The target was a bacterial HTH luxR-type domain-containing protein.

Target sequence: MSQPTDPDRFLAQLEQHKGILYTVANAYCQRREDRGDLIQEMVVELWRAYPSFDGRAAFSTFMHRIAVNVAISVFRGESRRIRDALPIEEFGMDLAAADRVRDADSDDLHALHQLISRLDETNRALILLYLEGYGQDDIAEMIGLTATNVATRINRIKQRLQRDYAASEDFA

Starting nanobody (VHH), numbered sequentially along the chain: QVQLQESGGGLVQAGGSLRLSCAASGNLSEFHYVGWYRQAPGKEREFVAGILIFLTRYADSVKGRFTISRDNAKNTVYLQMNSLKPEDTAVYYCAARESDSNRLYWGQGTQVTVSS

In silico complex, binder last:
Amino acid sequence: MSQPTDPDRFLAQLEQHKGILYTVANAYCQRREDRGDLIQEMVVELWRAYPSFDGRAAFSTFMHRIAVNVAISVFRGESRRIRDALPIEEFGMDLAAADRVRDADSDDLHALHQLISRLDETNRALILLYLEGYGQDDIAEMIGLTATNVATRINRIKQRLQRDYAASEDFA
Amino acid sequence: QVQLQESGGGLVQAGGSLRLSCAASGNLSEFHYVGWYRQAPGKEREFVAGILIFLTRYADSVKGRFTISRDNAKNTVYLQMNSLKPEDTAVYYCAARESDSNRLYWGQGTQVTVSS
Repeated sequence: MSQPTDPDRFLAQLEQHKGILYTVANAYCQRREDRGDLIQEMVVELWRAYPSFDGRAAFSTFMHRIAVNVAISVFRGESRRIRDALPIEEFGMDLAAADRVRDADSDDLHALHQLISRLDETNRALILLYLEGYGQDDIAEMIGLTATNVATRINRIKQRLQRDYAASEDFA
Repeated sequence: QVQLQESGGGLVQAGGSLRLSCAASGNLSEFHYVGWYRQAPGKEREFVAGILIFLTRYADSVKGRFTISRDNAKNTVYLQMNSLKPEDTAVYYCAARESDSNRLYWGQGTQVTVSS
């Protein structure tokens, strides 16, 4: 049974896994202000959904699901207005930490992330979840697509990334 | 501390094939980049082939002849070399970059000699 009203437990889980939010936000937002807004929306939605988290899946899986779906919604202009009584400061969000996650990537990883940033919002979520190791059935459930559609799209994304990566290394 | 050890080098006739292996002492799945480099006598070390996560890249001189692969379960990186030429003669080095530290590790090298 979840503990939906225990802020200390939620904050501990958030602190342990908040790098997920930074990684997703960095993939969707180039401007620092937009990343902050997206992270804030992710935290609000995580808090709202926390009472329904029953621990059958890992908290990191729950967080990935919420983060990518919030990111898709915000990108499409379907985002909700932030409306709650809890100050965002109580959740410990730190834009400097998000910047440090982005800045810690190797030059190799920066190139990959730039290629990923050229994908549409749904394909970006698919490849991010794929790289985290989620199976196609799990990704389909998280995003609301069929497993066959996920498999087809991920294959196309990988082929596109492969083509773009090979071309980017051939400075002519 | 991770160690890389190459094997599979040797003497081969032009047009022949070799497969190099690079065994890692640590968990290869913790590395976002693996690659092969080579150094001919009197030359600088040069890139041959690499895998960034699942993305592959080859030097122009080896495209279509060499294939890089990795098997994380076996902690091994491979380089399949076909249609070998005398100019492929070099010491071949395995390299891997750890995801957490961005530290680049090198193997000790294996000699490949292609006779005409």

All structures and binding outcomes here were computational predictions, and none was measured in an experiment.

## Step 1: Phe54

With tryptophan in place of Phe54, in the binder's CDR2, predicted affinity was higher. The phenylalanine had rested against target Ile127, Leu131, Lys158 and Leu161. Tryptophan traded Leu131 for Tyr130 and added a hydrogen bond to the Lys158 backbone. Its larger ring carries an NH donor, which probably suited a greasy patch with a backbone carbonyl within reach.

Elsewhere, binder Ile53 picked up target Leu131 and binder Tyr33 met target Asp108. The salt bridges from binder Arg57 and Lys63 to target Glu169 and Asp170, respectively, disappeared. This variant became the parent, the best design so far and the basis for further swaps.

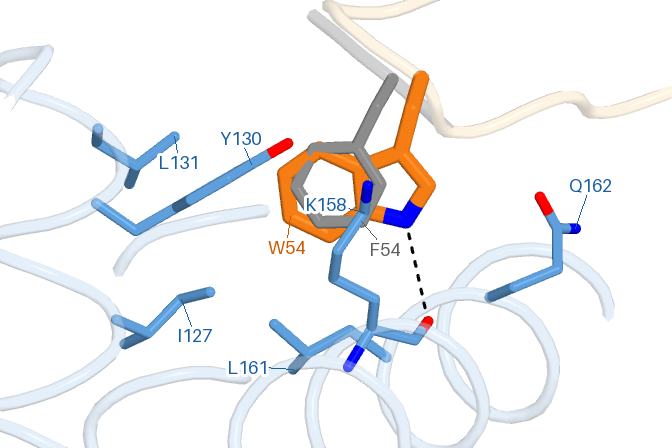
Tryptophan in place of Phe54 near target Ile127, Tyr130, Leu131, Lys158 and Leu161, with the old side chain gray, the new one orange and target residues blue. Throughout, dashed lines are the polar contacts of just the one model drawn; some don't hold up in repeat predictions, and the text doesn't count them.

## Step 2: Ala59

Histidine in place of Ala59, also in CDR2, left computed binding about the same. Neither side chain made lasting contact with the target, so the added ring apparently had nothing to engage. The parent kept its alanine.

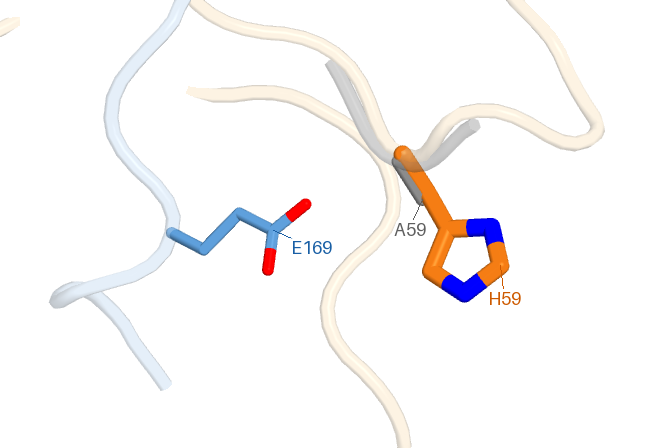
Histidine in place of Ala59, shown with target Glu169.

## Step 3: His32 and Trp54

Tyrosine in place of His32 in CDR1, together with phenylalanine in place of Trp54, was strongly disfavored by the calculation. No reliable binding arrangement emerged. In the parent, His32 had leaned on target Leu109, and Trp54 had supplied both packing and a backbone hydrogen bond.

Phenylalanine could not donate that bond, but the starting design had docked with Phe54 and differed from this variant only at position 32. That suggested the larger tyrosine was poorly accommodated. Neither swap was kept.

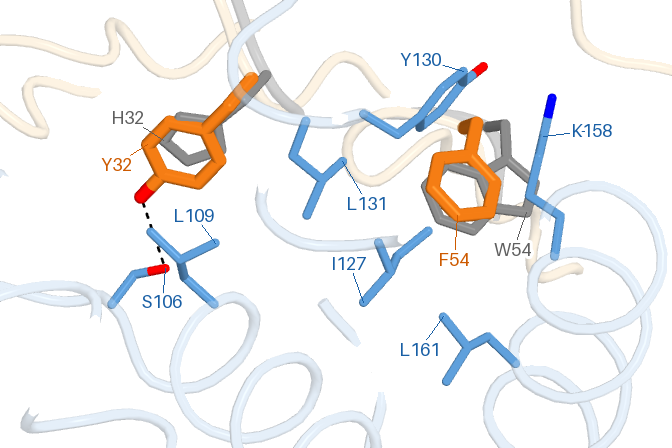
Tyrosine in place of His32 and phenylalanine in place of Trp54, with target Ser106, Leu109, Ile127, Tyr130, Leu131, Lys158 and Leu161.

## Step 4: Tyr33 and Ala59

A variant with arginine in place of Tyr33 in CDR1 and aspartate in place of Ala59 scored below the parent in predicted binding. Tyr33 had lain against target Asp108, whereas arginine hydrogen-bonded to Ser106. Position 59 still had no stable partner.

Binder His32 lost target Leu109, and Arg97 in CDR3 lost both its contact with target Ser106 and its salt bridge to Asp108. The new arginine may have displaced Arg97, although the aspartate's share in the result could not be separated. The parent was unchanged.

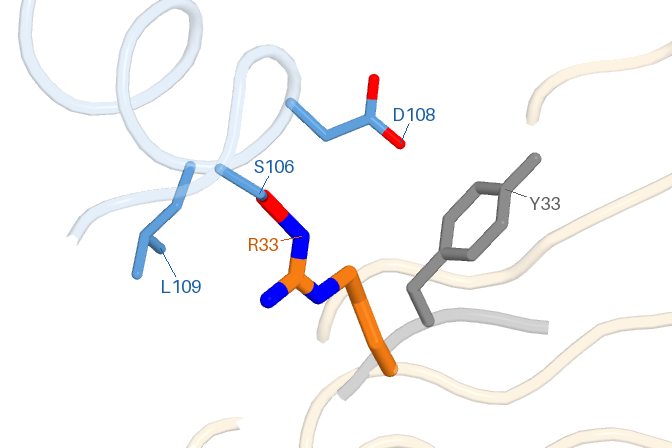
Arginine in place of Tyr33, with target Ser106, Asp108 and Leu109.

## Step 5: Arg57

Computed binding went up with lysine in place of Arg57 in CDR2. Arginine had packed against target Tyr165 and Glu169. Lysine stayed on Tyr165, reached Phe171, and formed hydrogen bonds to Ser168 and to the backbones of Tyr165 and Asp170.

Since the charge was conserved, the gain probably came from shape. A compact amine on a flexible chain may have fitted among the oxygens of the target's C-terminal tail better than a broad guanidinium group. Lys57 joined Trp54 in the new parent.

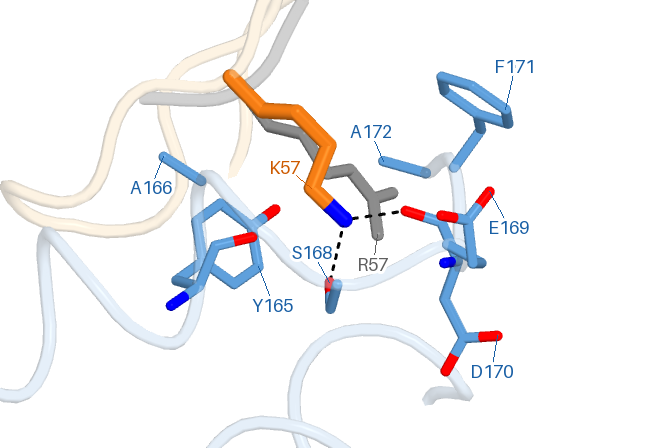
Lysine in place of Arg57, with target Tyr165, Ser168, Glu169, Asp170 and Phe171.

## Step 6: Leu55 and Arg97

Valine in place of Leu55 in CDR2, combined with asparagine in place of Arg97, underperformed badly in silico. The prediction could not place this binder with confidence. Leu55 had nestled among target Leu112, Leu161, Gln162 and Tyr165, while Arg97 had touched Ser106 and paired with Asp108.

Valine has less reach than leucine, and asparagine cannot form a salt bridge, so either swap could have been responsible. Both were discarded.

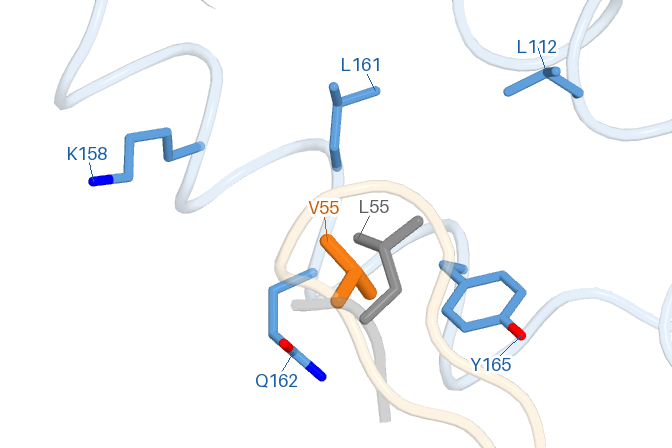
Valine in place of Leu55, with target Leu112, Lys158, Leu161, Gln162 and Tyr165.

## Step 7: Tyr33 and Leu52

With asparagine in place of Tyr33 and isoleucine in place of Leu52 in CDR2, predicted affinity was much lower. Tyr33, which in this parent lay against target Ala172, gave way to a side chain that touched and hydrogen-bonded to Asp108. Ile52 met target Asp108 and Tyr165, just as leucine had, and binder Lys57 lost its bond to the Tyr165 backbone.

These modest contact changes did not explain so large a drop, and neither swap could be singled out. The parent stood.

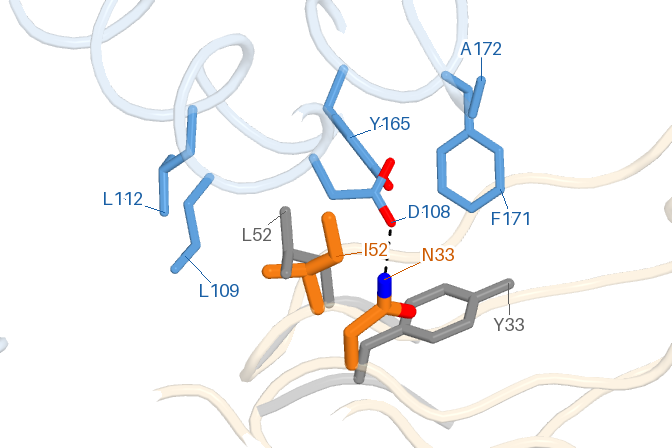
Asparagine in place of Tyr33 and isoleucine in place of Leu52, with target Asp108, Tyr165 and Ala172.

## Step 8: Leu52 and Arg97

Phenylalanine in place of Leu52, paired with tyrosine in place of Arg97, scored far below the parent and yielded no dependable model of the complex. Leu52 had sat against target Asp108 and Tyr165, where a rigid ring may have been too bulky. Tyrosine also removed the positive charge that had paired with Asp108. The two effects could not be told apart, and both swaps were dropped.

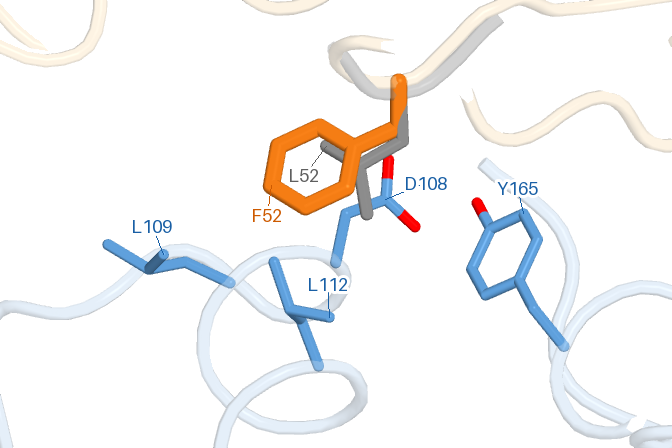
Phenylalanine in place of Leu52, with target Asp108, Leu109, Leu112 and Tyr165.

## Step 9: Trp54

The calculation disfavored methionine in place of Trp54. Tryptophan had spanned target Ile127, Tyr130, Lys158 and Leu161 and bonded to the Lys158 backbone, but methionine packed only against Leu131. Hydrophobicity alone seemed insufficient here, as the slender chain offered neither a broad face nor a side-chain donor. Trp54 was retained.

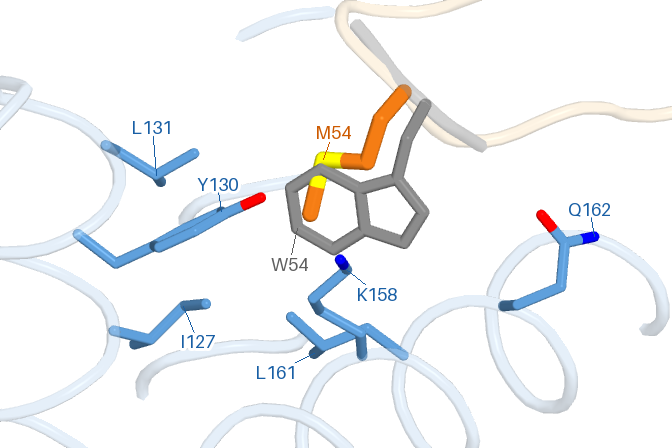
Methionine in place of Trp54, with target Ile127, Tyr130, Leu131, Lys158 and Leu161.

## Step 10: Tyr33 and Leu55

Computed binding went down sharply with leucine in place of Tyr33 and tyrosine in place of Leu55. No trustworthy docked structure resulted. Tyr33 had contacted target Ala172, and Leu55 had occupied the space bounded by Leu112, Leu161, Gln162 and Tyr165. A long ring with a polar tip may have crowded that space, though losing the ring at position 33 could also have mattered. Neither swap was carried forward.

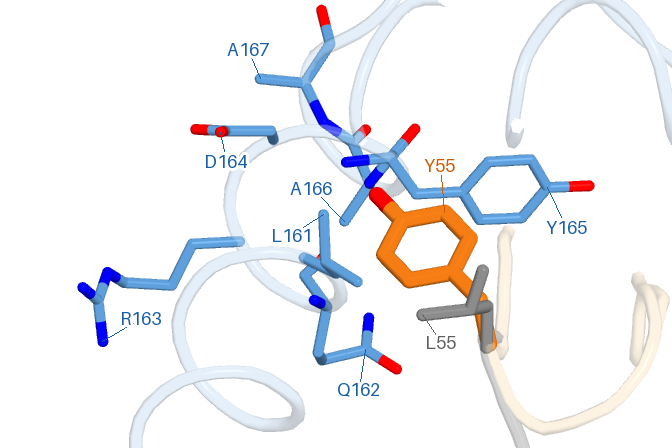
Tyrosine in place of Leu55, with the variant laid onto the parent's pose beside target Leu161, Gln162 and Tyr165.

## Step 11: Tyr33

Isoleucine in place of Tyr33, this time the only swap, gave lower predicted affinity. The contact with target Ala172 vanished, and isoleucine merely grazed Ser106. Binder Trp54 gained target Leu131, but binder Lys57 and Asn102 lost their hydrogen bonds to the backbones of target Tyr165 and Ala104, respectively.

Because the changes spread to CDR2 and CDR3, the tyrosine ring may have helped set how the whole binder sat. It stayed in the parent.

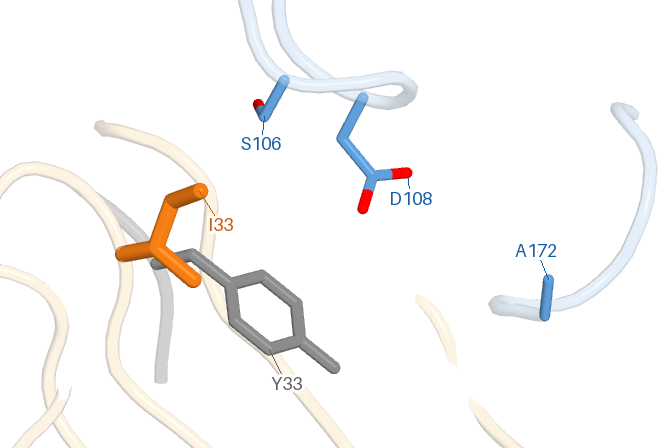
Isoleucine in place of Tyr33, with target Ser106, Asp108 and Ala172.

## Step 12: Ile53

Valine in place of Ile53 in CDR2 underperformed the parent in silico. Isoleucine had packed against target Leu131, whereas valine only brushed Leu112 and Leu131. Being one carbon shorter, it probably left this nonpolar surface less well covered. The swap was not adopted.

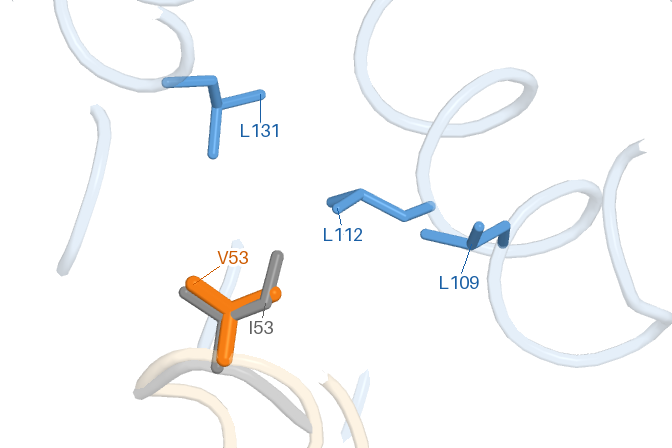
Valine in place of Ile53, with target Leu109, Leu112 and Leu131.

## Step 13: Trp54

Leucine in place of Trp54 was heavily disfavored by the calculation. It kept target Tyr130 and touched Leu131, but gave up Ile127, Leu161 and both the packing and the hydrogen bond at Lys158. Binder Ile53 gained target Leu112, while binder Lys57 lost its bond to the Tyr165 backbone.

Like methionine, leucine appeared unable to span the patch that the aromatic rings had covered. The parent kept tryptophan.

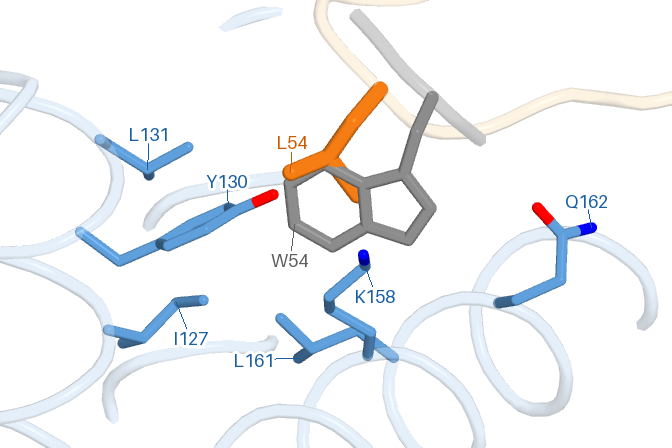
Leucine in place of Trp54, with target Ile127, Tyr130, Leu131, Lys158 and Leu161.

## Step 14: Glu30 and Ile53

With serine in place of Glu30 in CDR1 and phenylalanine in place of Ile53, the binder outperformed the parent in silico. Position 30 had no persistent target contact before or after. Phe53 kept isoleucine's contact with target Leu131 and extended to Leu112, and binder Trp54 also gained Leu131. Binder Lys57 again lost its bond to the Tyr165 backbone, suggesting that this bond was dispensable.

Fuller coverage of the target leucines was a plausible explanation, consistent with the valine result. However, removing a negative charge near an acidic target could also have helped, and neither swap was tested alone. Both entered the new parent.

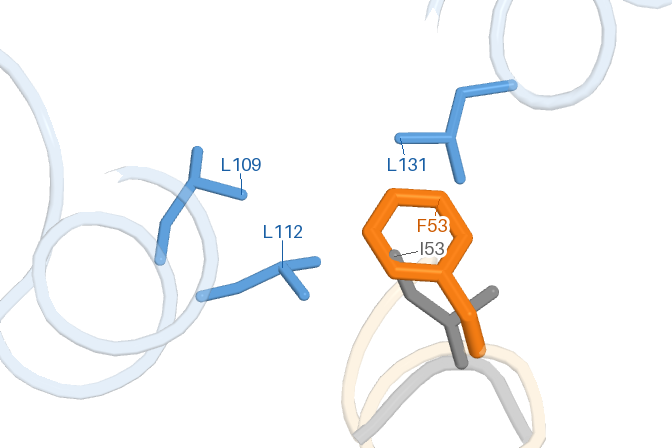
Phenylalanine in place of Ile53, with target Leu109, Leu112 and Leu131.

## Step 15: Leu55

Predicted affinity was far lower with phenylalanine in place of Leu55. The ring kept leucine's contacts with target Leu112, Leu161, Gln162 and Tyr165 and added Lys158. Next door, however, binder Trp54 lost target Leu161 and its hydrogen bond to the Lys158 backbone. The extra bulk seemed to have nudged the tryptophan out of position, so Leu55 was retained.

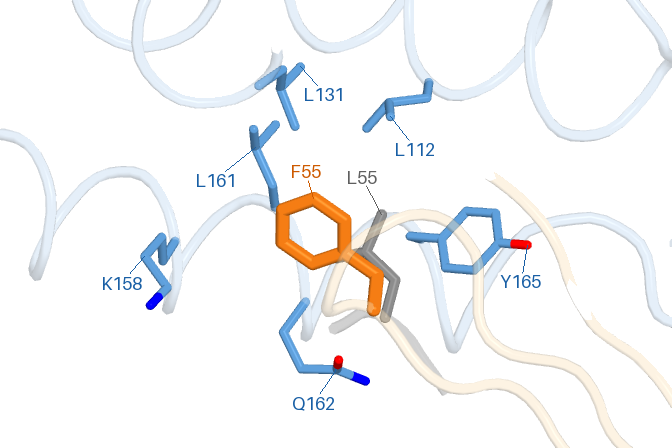
Phenylalanine in place of Leu55, with target Leu112, Leu131, Lys158, Leu161, Gln162 and Tyr165.

## What the predictions favored

The best design came from step 14 and carried Ser30, Phe53, Trp54 and Lys57. Its computed binding was far above that of the starting nanobody, and its modelled interface was moderately confident.

Final sequence: QVQLQESGGGLVQAGGSLRLSCAASGNLSSFHYVGWYRQAPGKEREFVAGILFWLTKYADSVKGRFTISRDNAKNTVYLQMNSLKPEDTAVYYCAARESDSNRLYWGQGTQVTVSS

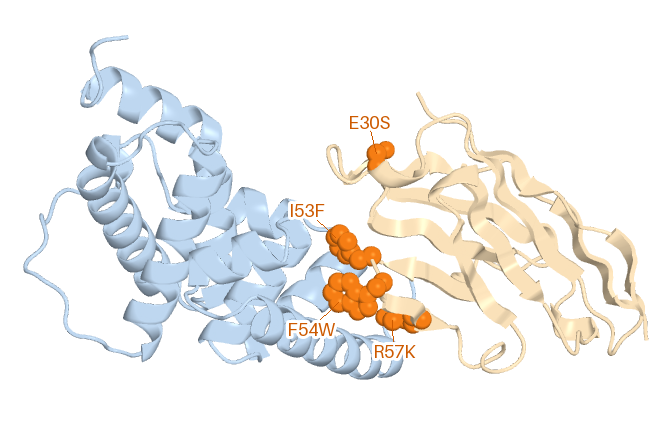
The whole final complex, with the target pale blue, the binder pale orange and side chains that differ from the start shown as orange spheres.

The predictions favored a closely fitted hydrophobic CDR2 against the target's helices. Binder position 54 did best with tryptophan, covering target Ile127, Tyr130, Leu131 and Leu161 and bonding to the Lys158 backbone. The best design had phenylalanine at 53 over target Leu112 and Leu131, flanked in the loop by leucines at 52 and 55 that both met Leu112 and Tyr165.

Around this core, lysine was preferred to arginine at binder position 57, where it bonded to target Ser168 and the Asp170 backbone. Binder His32 lay on target Leu109, and Arg97 on Ser106. Other contacts were never probed by swaps: binder Thr56 and Asn102 bonded to target Gln162 and the Ala104 backbone, and framework Tyr37 and Phe47 met target Ala172 and Phe171, respectively.

The swaps to avoid, by these calculations, were methionine or leucine at 54, valine at 53, phenylalanine at 55, isoleucine at 33 and probably tyrosine at 32. Every variant that replaced Tyr33, Leu52, Leu55 or Arg97 was disfavored, although Leu52 and Arg97 were changed only in pairs with other swaps. Added bulk appeared useful where it reached open nonpolar surface, and costly where it disturbed Trp54.